The target is small ribosomal subunit protein cS23 from Euglena.

Target sequence: MKKELILKFLWLEKSIAVCLDQKVGDSITPLTEFFFWPQKDAWEEMKNFLESQSWITQSDSVNLLNNITEVINFWQERDTNVIDRKHISNLREKFPDIIVIGQ

Starting binder sequence: QSEFEEILEELMQFENEVLREGLMEIKEYYGSPNGVKRVFQIIAVLINEFEDDEEVVKKLKKLQKVYRAQQ

The two are predicted to dock like this:
Amino acid sequence: MKKELILKFLWLEKSIAVCLDQKVGDSITPLTEFFFWPQKDAWEEMKNFLESQSWITQSDSVNLLNNITEVINFWQERDTNVIDRKHISNLREKFPDIIVIGQ
Amino acid sequence: QSEFEEILEELMQFENEVLREGLMEIKEYYGSPNGVKRVFQIIAVLINEFEDDEEVVKKLKKLQKVYRAQQ
């Protein structure tokens, strides 16, 4: 039994959103709402949340924030081409919780 | 079965993959008090995505209204 922190992403045409879940065994508890990028600063919003949670280690927080940066960077590649389902499929190998709404 | 669940199932009958992905996410969290804001966020995103489909938007707005009344 371990407490897992899981990022979930909402992939949209004009934004990407991220939220955080806690998984304990088979139970999933939502910890945050969706934080949106770039209309709002989802990275900063998640950082503020993580800092407010005394039970979340600094190591976990850094890893989560780096993963958010990685996914946001991939999402921003859409500005050069049409969204490629192959591109998203490859990203889902590392980040399986990407929900695509659009296209 | 509640009015919310009835509308949710009606929306599932459109057999649209994009709609279905958002609806499945709503279904996962709609019974949880911790998921309320996420459900509203997903409904709003779906309404925007399907803005040109009057039948889908009408049902999504009804879903939103019913959910709001339950909170």

Every structure and effect described here comes from computational prediction, and no binding has been measured.

## Candidate 1: R38->A and V45->Y

Both replacements lie in the binder's third helix. R38 packs against target C19, P30 and F34, hydrogen-bonds to the backbone of L20 and T32, and forms a salt bridge with D21. V45 sits against target L12, F36 and I101.

The pair is predicted to diminish binding sharply, and no reliable complex emerges. Alanine gives up arginine's polar network and tyrosine may crowd a hydrophobic patch, but their effects cannot be separated.

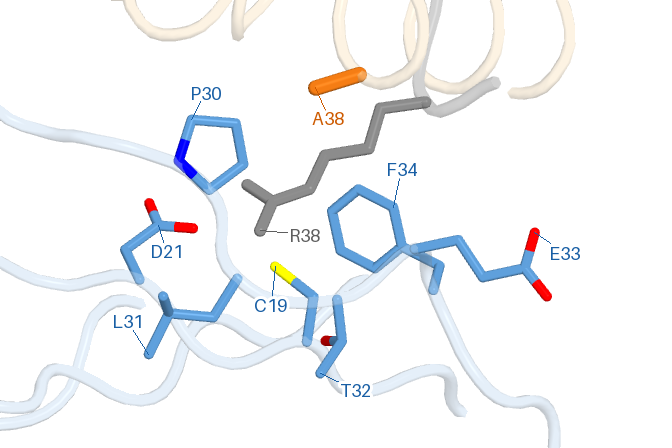
R38->A near target D21, P30, T32 and F34, with the old side chain in gray, the new one in orange and target residues in blue. Throughout, dashed lines are the polar contacts of just the one model drawn; a bond that most other predictions lack is treated as absent in the text.

## Candidate 2: E21->D

Binder E21, in the second helix, hydrogen-bonds to the backbone of target V100.

Predicted binding is reduced relative to the starting design. The aspartate only grazes target I99 and V100. It keeps the charge but is one methylene shorter, which probably leaves the backbone out of reach.

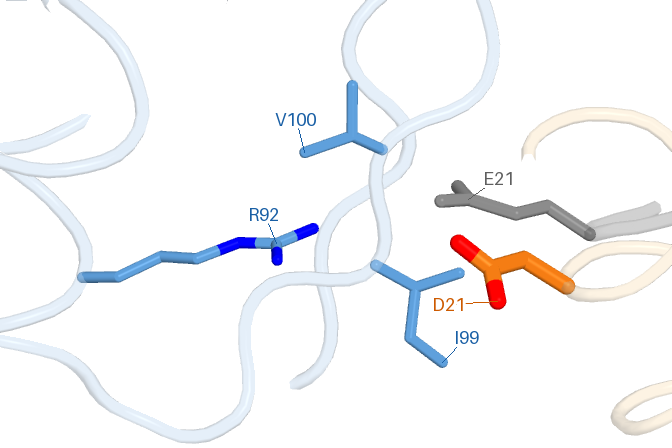
E21->D beside target R92, I99 and V100.

## Candidate 3: R38->Q

This candidate changes only binder R38, the partner of target C19, L20, D21, P30, T32 and F34.

The replacement is predicted to be strongly deleterious, and the binder's position becomes uncertain. Shorter and uncharged, glutamine cannot reproduce the salt bridge with target D21, a loss the otherwise unaltered starting design seems unable to absorb.

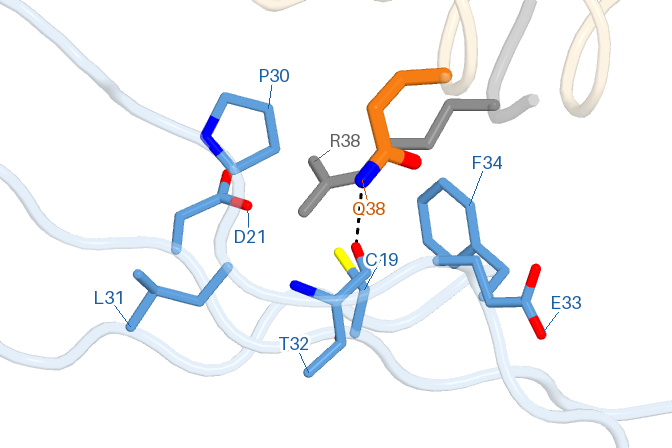
R38->Q among target C19, D21, P30, T32 and F34.

## Candidate 4: V18->T and R38->Q

The same R38->Q replacement now comes with one in the second helix, where binder V18 packs against target I101.

Together they are predicted to boost binding, and this candidate becomes the running best, carrying both forward. T18 still touches target I101. Q38 keeps the packing on P30 and F34 and the hydrogen bond to the T32 backbone. Binder Y29 gains packing against target K8, D21 and F34, while binder E49 leaves G102.

Comparison with candidate 3 shows that T18 makes the difference when Q38 is present. Threonine resembles valine in shape but carries a hydroxyl, and its own contacts do not explain the rescue.

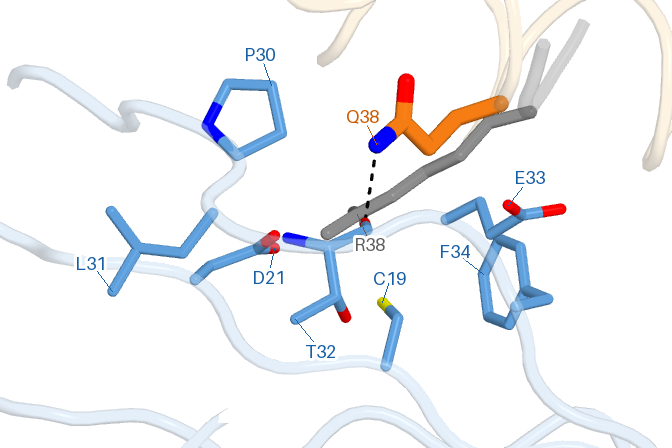
R38->Q in the T18 background, with target D21, P30, T32 and F34.

## Candidate 5: E21->Q and E25->Q

In the running best, binder E21 forms a salt bridge with target R92. One helical turn along, E25 pairs with target K8 and packs against K8 and I99.

Predicted binding is essentially unchanged, and neither replacement is kept. Q21 makes only marginal contact with target I99, while Q25 retains the packing on K8 and I99. Both salt bridges disappear at little cost, suggesting that length and packing matter more here than charge.

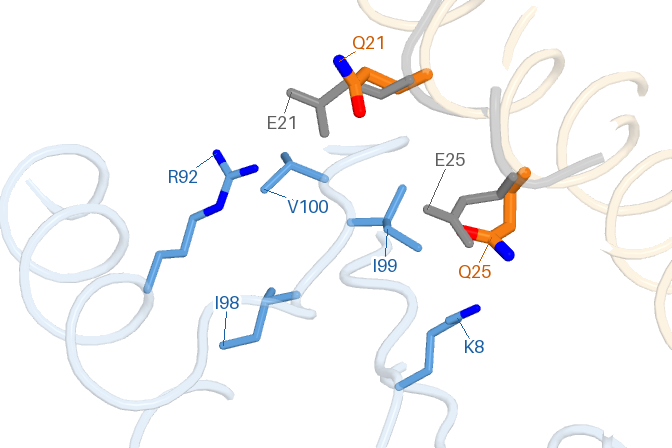
E21->Q and E25->Q facing target K8, R92, I99 and V100.

## Candidate 6: Q64->R

Binder Q64 lies in the fourth helix and has no lasting contact with the target.

The replacement is predicted to be neutral and is not retained. Arginine finds no steady partner either, as expected so far from the interface, although binder Y29 loses its packing on target F34.

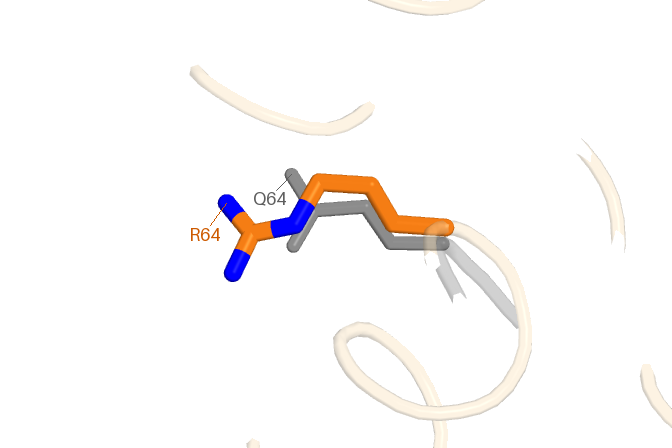
Q64->R, with no target residue near enough to be drawn.

## Candidate 7: E28->D and V45->E

Binder E28 lies at the fringe of the interface, brushing target K8 and I28. V45 rests on the hydrophobic side chains of target L12, F36 and I101.

Predicted binding is greatly reduced, with no dependable placement of the binder. Burying a carboxylate among nonpolar groups is costly, so V45->E is the likelier cause, though it is not tested alone.

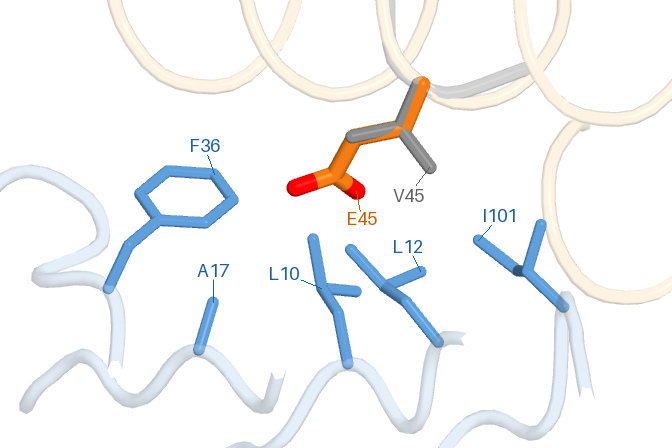
V45->E overlaid on the earlier design's pose, near target L12, F36 and I101.

## Candidate 8: E25->D and E49->K

Binder E25 packs on target K8 and I99 and pairs with the K8 charge. E49, late in the third helix, packs on target I101.

This combination is predicted to diminish binding substantially. D25 keeps the salt bridge and touches I101 instead of I99, while K49 hydrogen-bonds to the backbone of target Q103. Binder Q38 gains contact with target E33, but binder T18 and L46 both lose I101, and E21 loses R92. Weaker coverage of I101 may outweigh the new contacts.

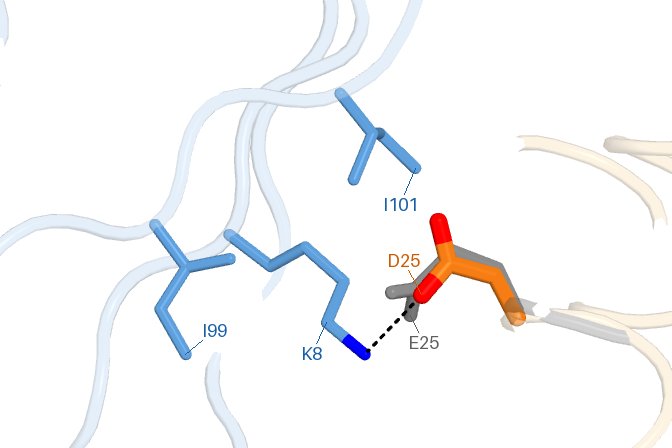
E25->D next to target K8, I99 and I101.

## Candidate 9: G22->D and E49->D

Binder G22, in the second helix, makes no steady target contact, while E49 lies against target I101.

The two replacements are predicted to be highly deleterious, and the complex cannot be modelled with confidence. One adds a charge where there was no side chain, and the other draws a charge closer to the helix. Either might sit poorly near the target's hydrophobic surface.

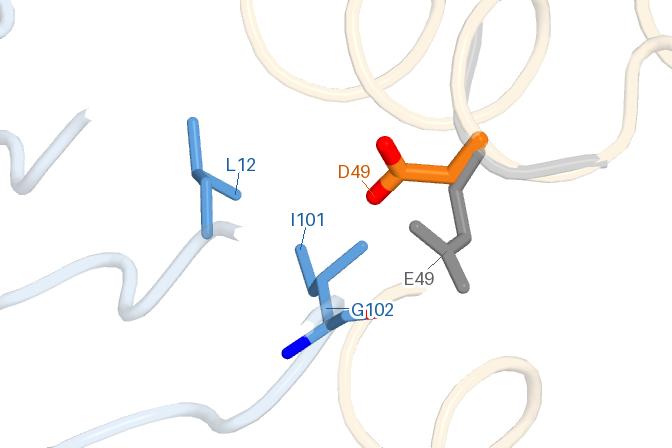
E49->D placed on the earlier design's pose, beside target L12, I101 and G102.

## Candidate 10: E25->D and Q38->S

Binder E25 contacts target K8 and I99. Q38 packs on target P30 and F34 and hydrogen-bonds to the T32 backbone.

Predicted binding is markedly reduced. D25 keeps its packing and salt bridge with K8 but loses I99, and S38 touches only F34. Both side chains are probably too short for their former roles, and the surviving salt bridge does not compensate.

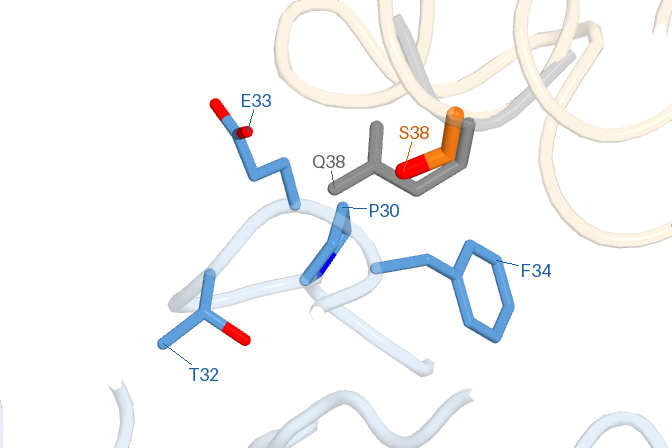
Q38->S with target P30, T32, E33 and F34.

## Candidate 11: Y29->S and Q38->L

Binder Y29, in the second helix, hydrogen-bonds to target K8 and D21 and packs against both, as well as P30 and F34. Q38 shares the last two partners and also bonds to the T32 backbone.

The candidate is predicted to diminish binding severely. S29 hardly reaches K8. L38 packs on target C19, P30, E33 and F34, but its side chain cannot hydrogen-bond. Its extra packing appears to be a poor exchange for an aromatic ring and the polar anchors at both positions.

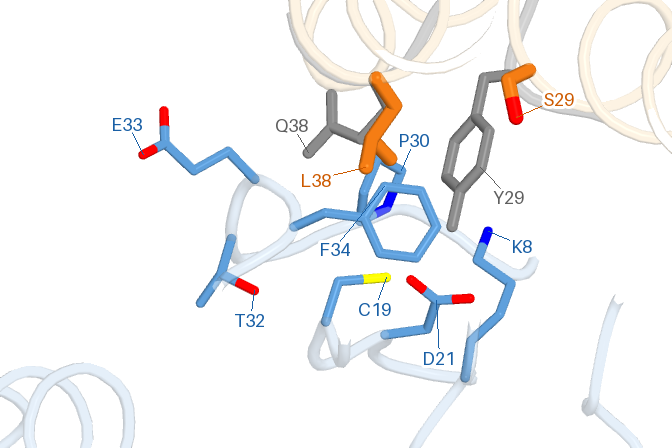
Y29->S and Q38->L around target K8, D21, P30, T32 and F34.

## Candidate 12: E21->D and I42->R

Binder E21 pairs with target R92, and I42, in the middle of the third helix, packs against target F34.

Predicted binding is drastically reduced, and no convincing arrangement is found. E21->D was already unfavorable in the starting design, and a long, charged arginine in place of a compact hydrophobic residue plausibly adds to the damage.

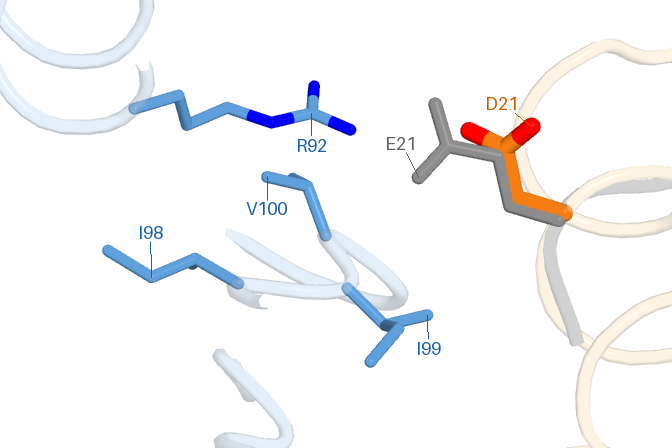
E21->D superimposed on the earlier design's pose, near target R92, I99 and V100.

## Candidate 13: E21->K and E28->D

These replacements affect binder E21, the salt-bridge partner of target R92, and E28, which lightly touches target K8 and I28.

They are predicted to be strongly deleterious. K21 merely skims target I99 and V100. D28 gains a salt bridge with K8 and binder E49 regains G102, but binder Y29 loses its packing on K8 and F34. Since candidate 5 tolerates a neutral residue at position 21, repulsion from R92 or the disturbance of Y29 is a likelier explanation than the missing salt bridge.

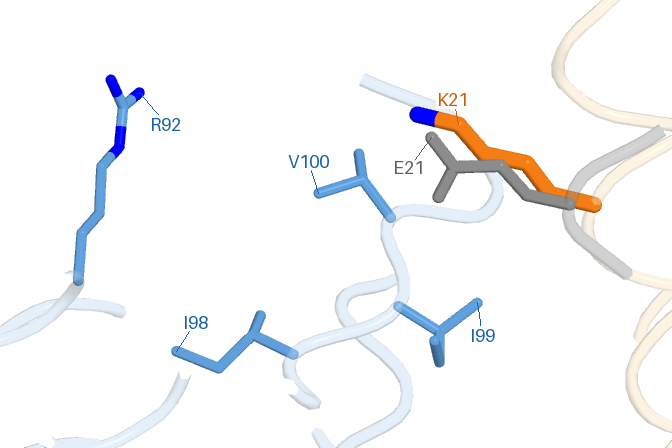
E21->K near target R92, I98, I99 and V100.

## Candidate 14: E25->S and I42->F

Binder E25 spans target K8 and I99, while I42 touches target F34.

The pair is predicted to diminish binding considerably. S25 retains only I99, whereas F42 reaches target L10, F34, I99 and I101. Binder E21 gains a salt bridge with target R85, and Y29 loses F34. The larger ring may displace its neighbors, or the lost packing on K8 may dominate. In either case, broader contact at position 42 is not enough.

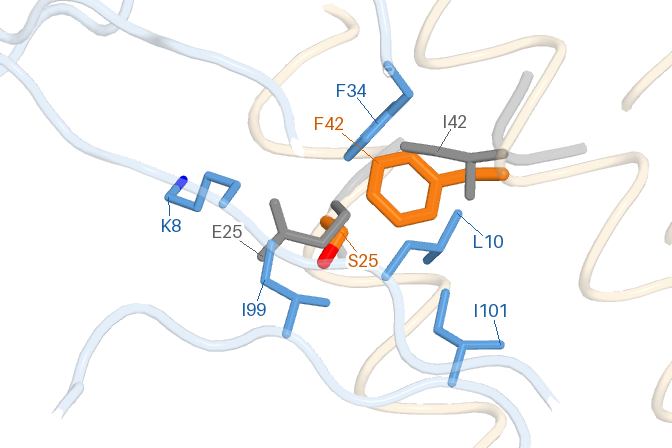
I42->F and E25->S against target K8, L10, F34, I99 and I101.

## Candidate 15: Q38->F

Binder Q38 lies against target P30 and F34 and hydrogen-bonds to the backbone of T32.

Predicted binding is much reduced, and the binder has no well-defined position. Phenylalanine is bulky and cannot supply that hydrogen bond. Together with the serine and leucine candidates, this suggests that the site prefers a long, flexible side chain with a polar tip.

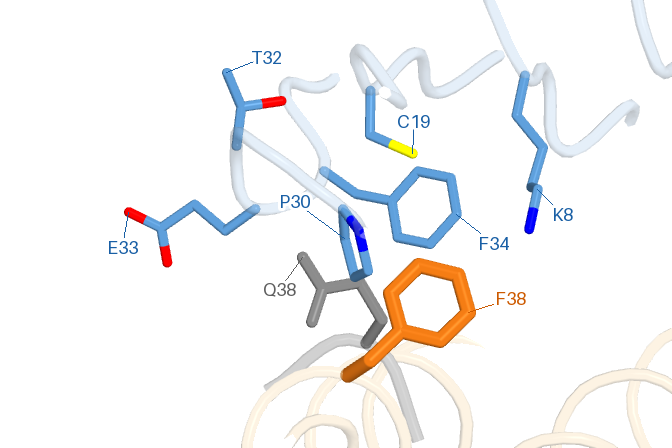
Q38->F among target C19, P30, T32, E33 and F34.

## Candidate 16: E21->N and Q41->K

Binder E21 pairs with target R92. Q41, in the third helix, both packs on target F34 and hydrogen-bonds to its backbone.

The combination is predicted to be very deleterious and yields no trustworthy complex. Asparagine shortens position 21, as aspartate did, and lysine lacks an amide's ability to both donate and accept hydrogen bonds. Either change could be responsible.

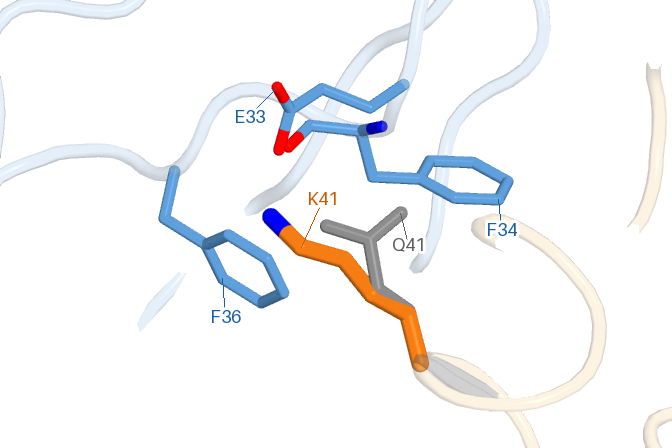
Q41->K laid onto the earlier design's pose, beside target E33, F34 and F36.

## Candidate 17: E28->Y and K37->H

Binder E28 has only glancing contact with target K8 and I28. K37, early in the third helix, packs against target E33 and forms a salt bridge with it.

Predicted binding is steeply reduced, leaving the docking uncertain. Histidine is shorter than lysine and mostly uncharged, so it would probably weaken the pairing with E33. Tyrosine may also crowd the edge of the interface.

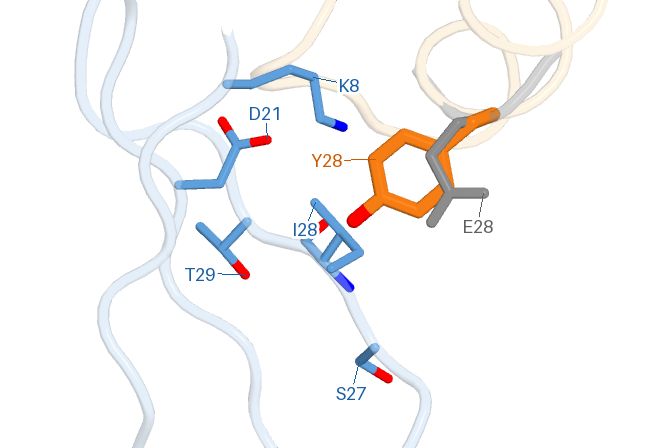
E28->Y overlaid on the earlier design's pose, near target K8, D21 and I28.

## Candidate 18: E25->Y

Here binder E25 is replaced alone, at the site where it packs on target K8 and I99 and pairs with the K8 charge.

The replacement is predicted to diminish binding. Y25 packs on target K8, L10 and I99 and hydrogen-bonds to the D97 backbone. However, binder Y29 loses its hydrogen bond and packing with K8, and L46 loses target I101. As glutamine is tolerated at position 25, the ring's bulk is a more plausible cause than the lost charge.

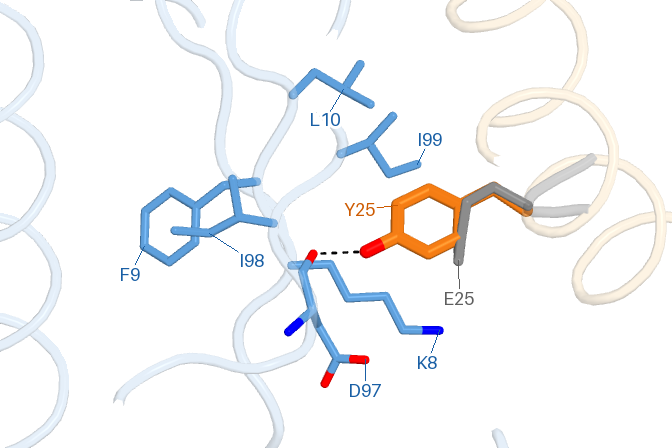
E25->Y beside target K8, L10, D97 and I99.

## Candidate 19: G22->V

Binder G22 has no side chain and no persistent contact with the target.

The replacement is predicted to be beneficial, and this candidate becomes the running best. V22 itself only brushes target L12 and I101, but the binder shifts on the target. Binder E21 leaves R92 to pack on target G102 and hydrogen-bond to its backbone, and Q41 gains packing on target F36. Binder T18 loses I101 and E25 loses I99. A small hydrophobic group probably suits this surface, though the gain may owe more to the repositioning than to valine's own contacts.

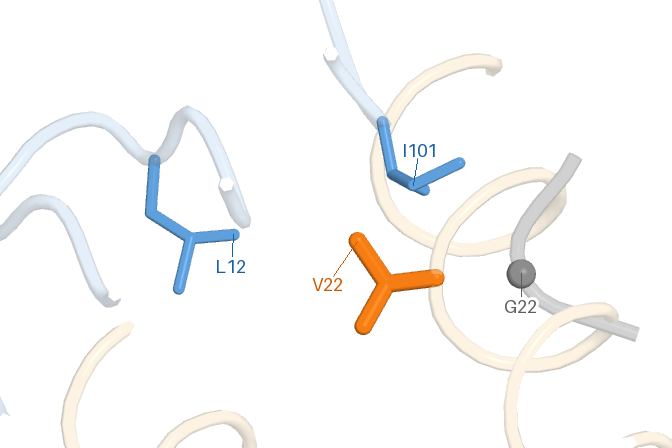
G22->V near target L12 and I101.

## The resulting design

Candidate 19 is the best design overall. It carries V18->T, G22->V and R38->Q, its interface is modelled with confidence, and its predicted binding is improved over the start.

Final binder sequence: QSEFEEILEELMQFENETLREVLMEIKEYYGSPNGVKQVFQIIAVLINEFEDDEEVVKKLKKLQKVYRAQQ

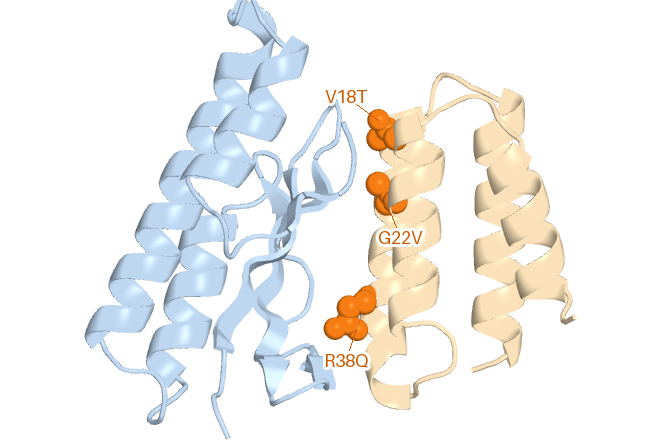
The whole final complex, with the target in pale blue, the binder in pale orange and the side chains that differ from the start as orange spheres.

## What the predictions favor

The predictions favor a binder whose second and third helices cover target L12, F34, F36 and I101 with modestly sized hydrophobic groups. Binder I42 meets F34, V45 meets L12 and F36, and V22 sits lightly beside L12 and I101. Candidates with charged or aromatic residues at 42 or 45, or aspartate at 22, all have much weaker predicted binding, although each also carries a second replacement.

Around this core, the preference is for polar side chains with enough reach. Binder Q38, Q41 and E21 hydrogen-bond to the backbone of target T32, F34 and G102, respectively, and glutamine at 38 is favored only in the company of T18. Binder E25 and Y29 engage target K8, with the tyrosine also covering P30 and F34, and K37 pairs with target E33. In the final complex, binder E49 hydrogen-bonds along the target loop from E13 to S15, while N48 and E51 engage K14.

The charges at binder positions 21 and 25 appeared dispensable before the binder shifted, provided that length was preserved. The predictions argue against shortening the side chains at 21, 25, 29, 38 or 49, reversing the charge at 21 or 49, and placing aromatic rings at 25 or 38, with the caution that many of these changes were seen only in pairs. New contacts appear to be worth little when they displace the ones that hold the two helices in place.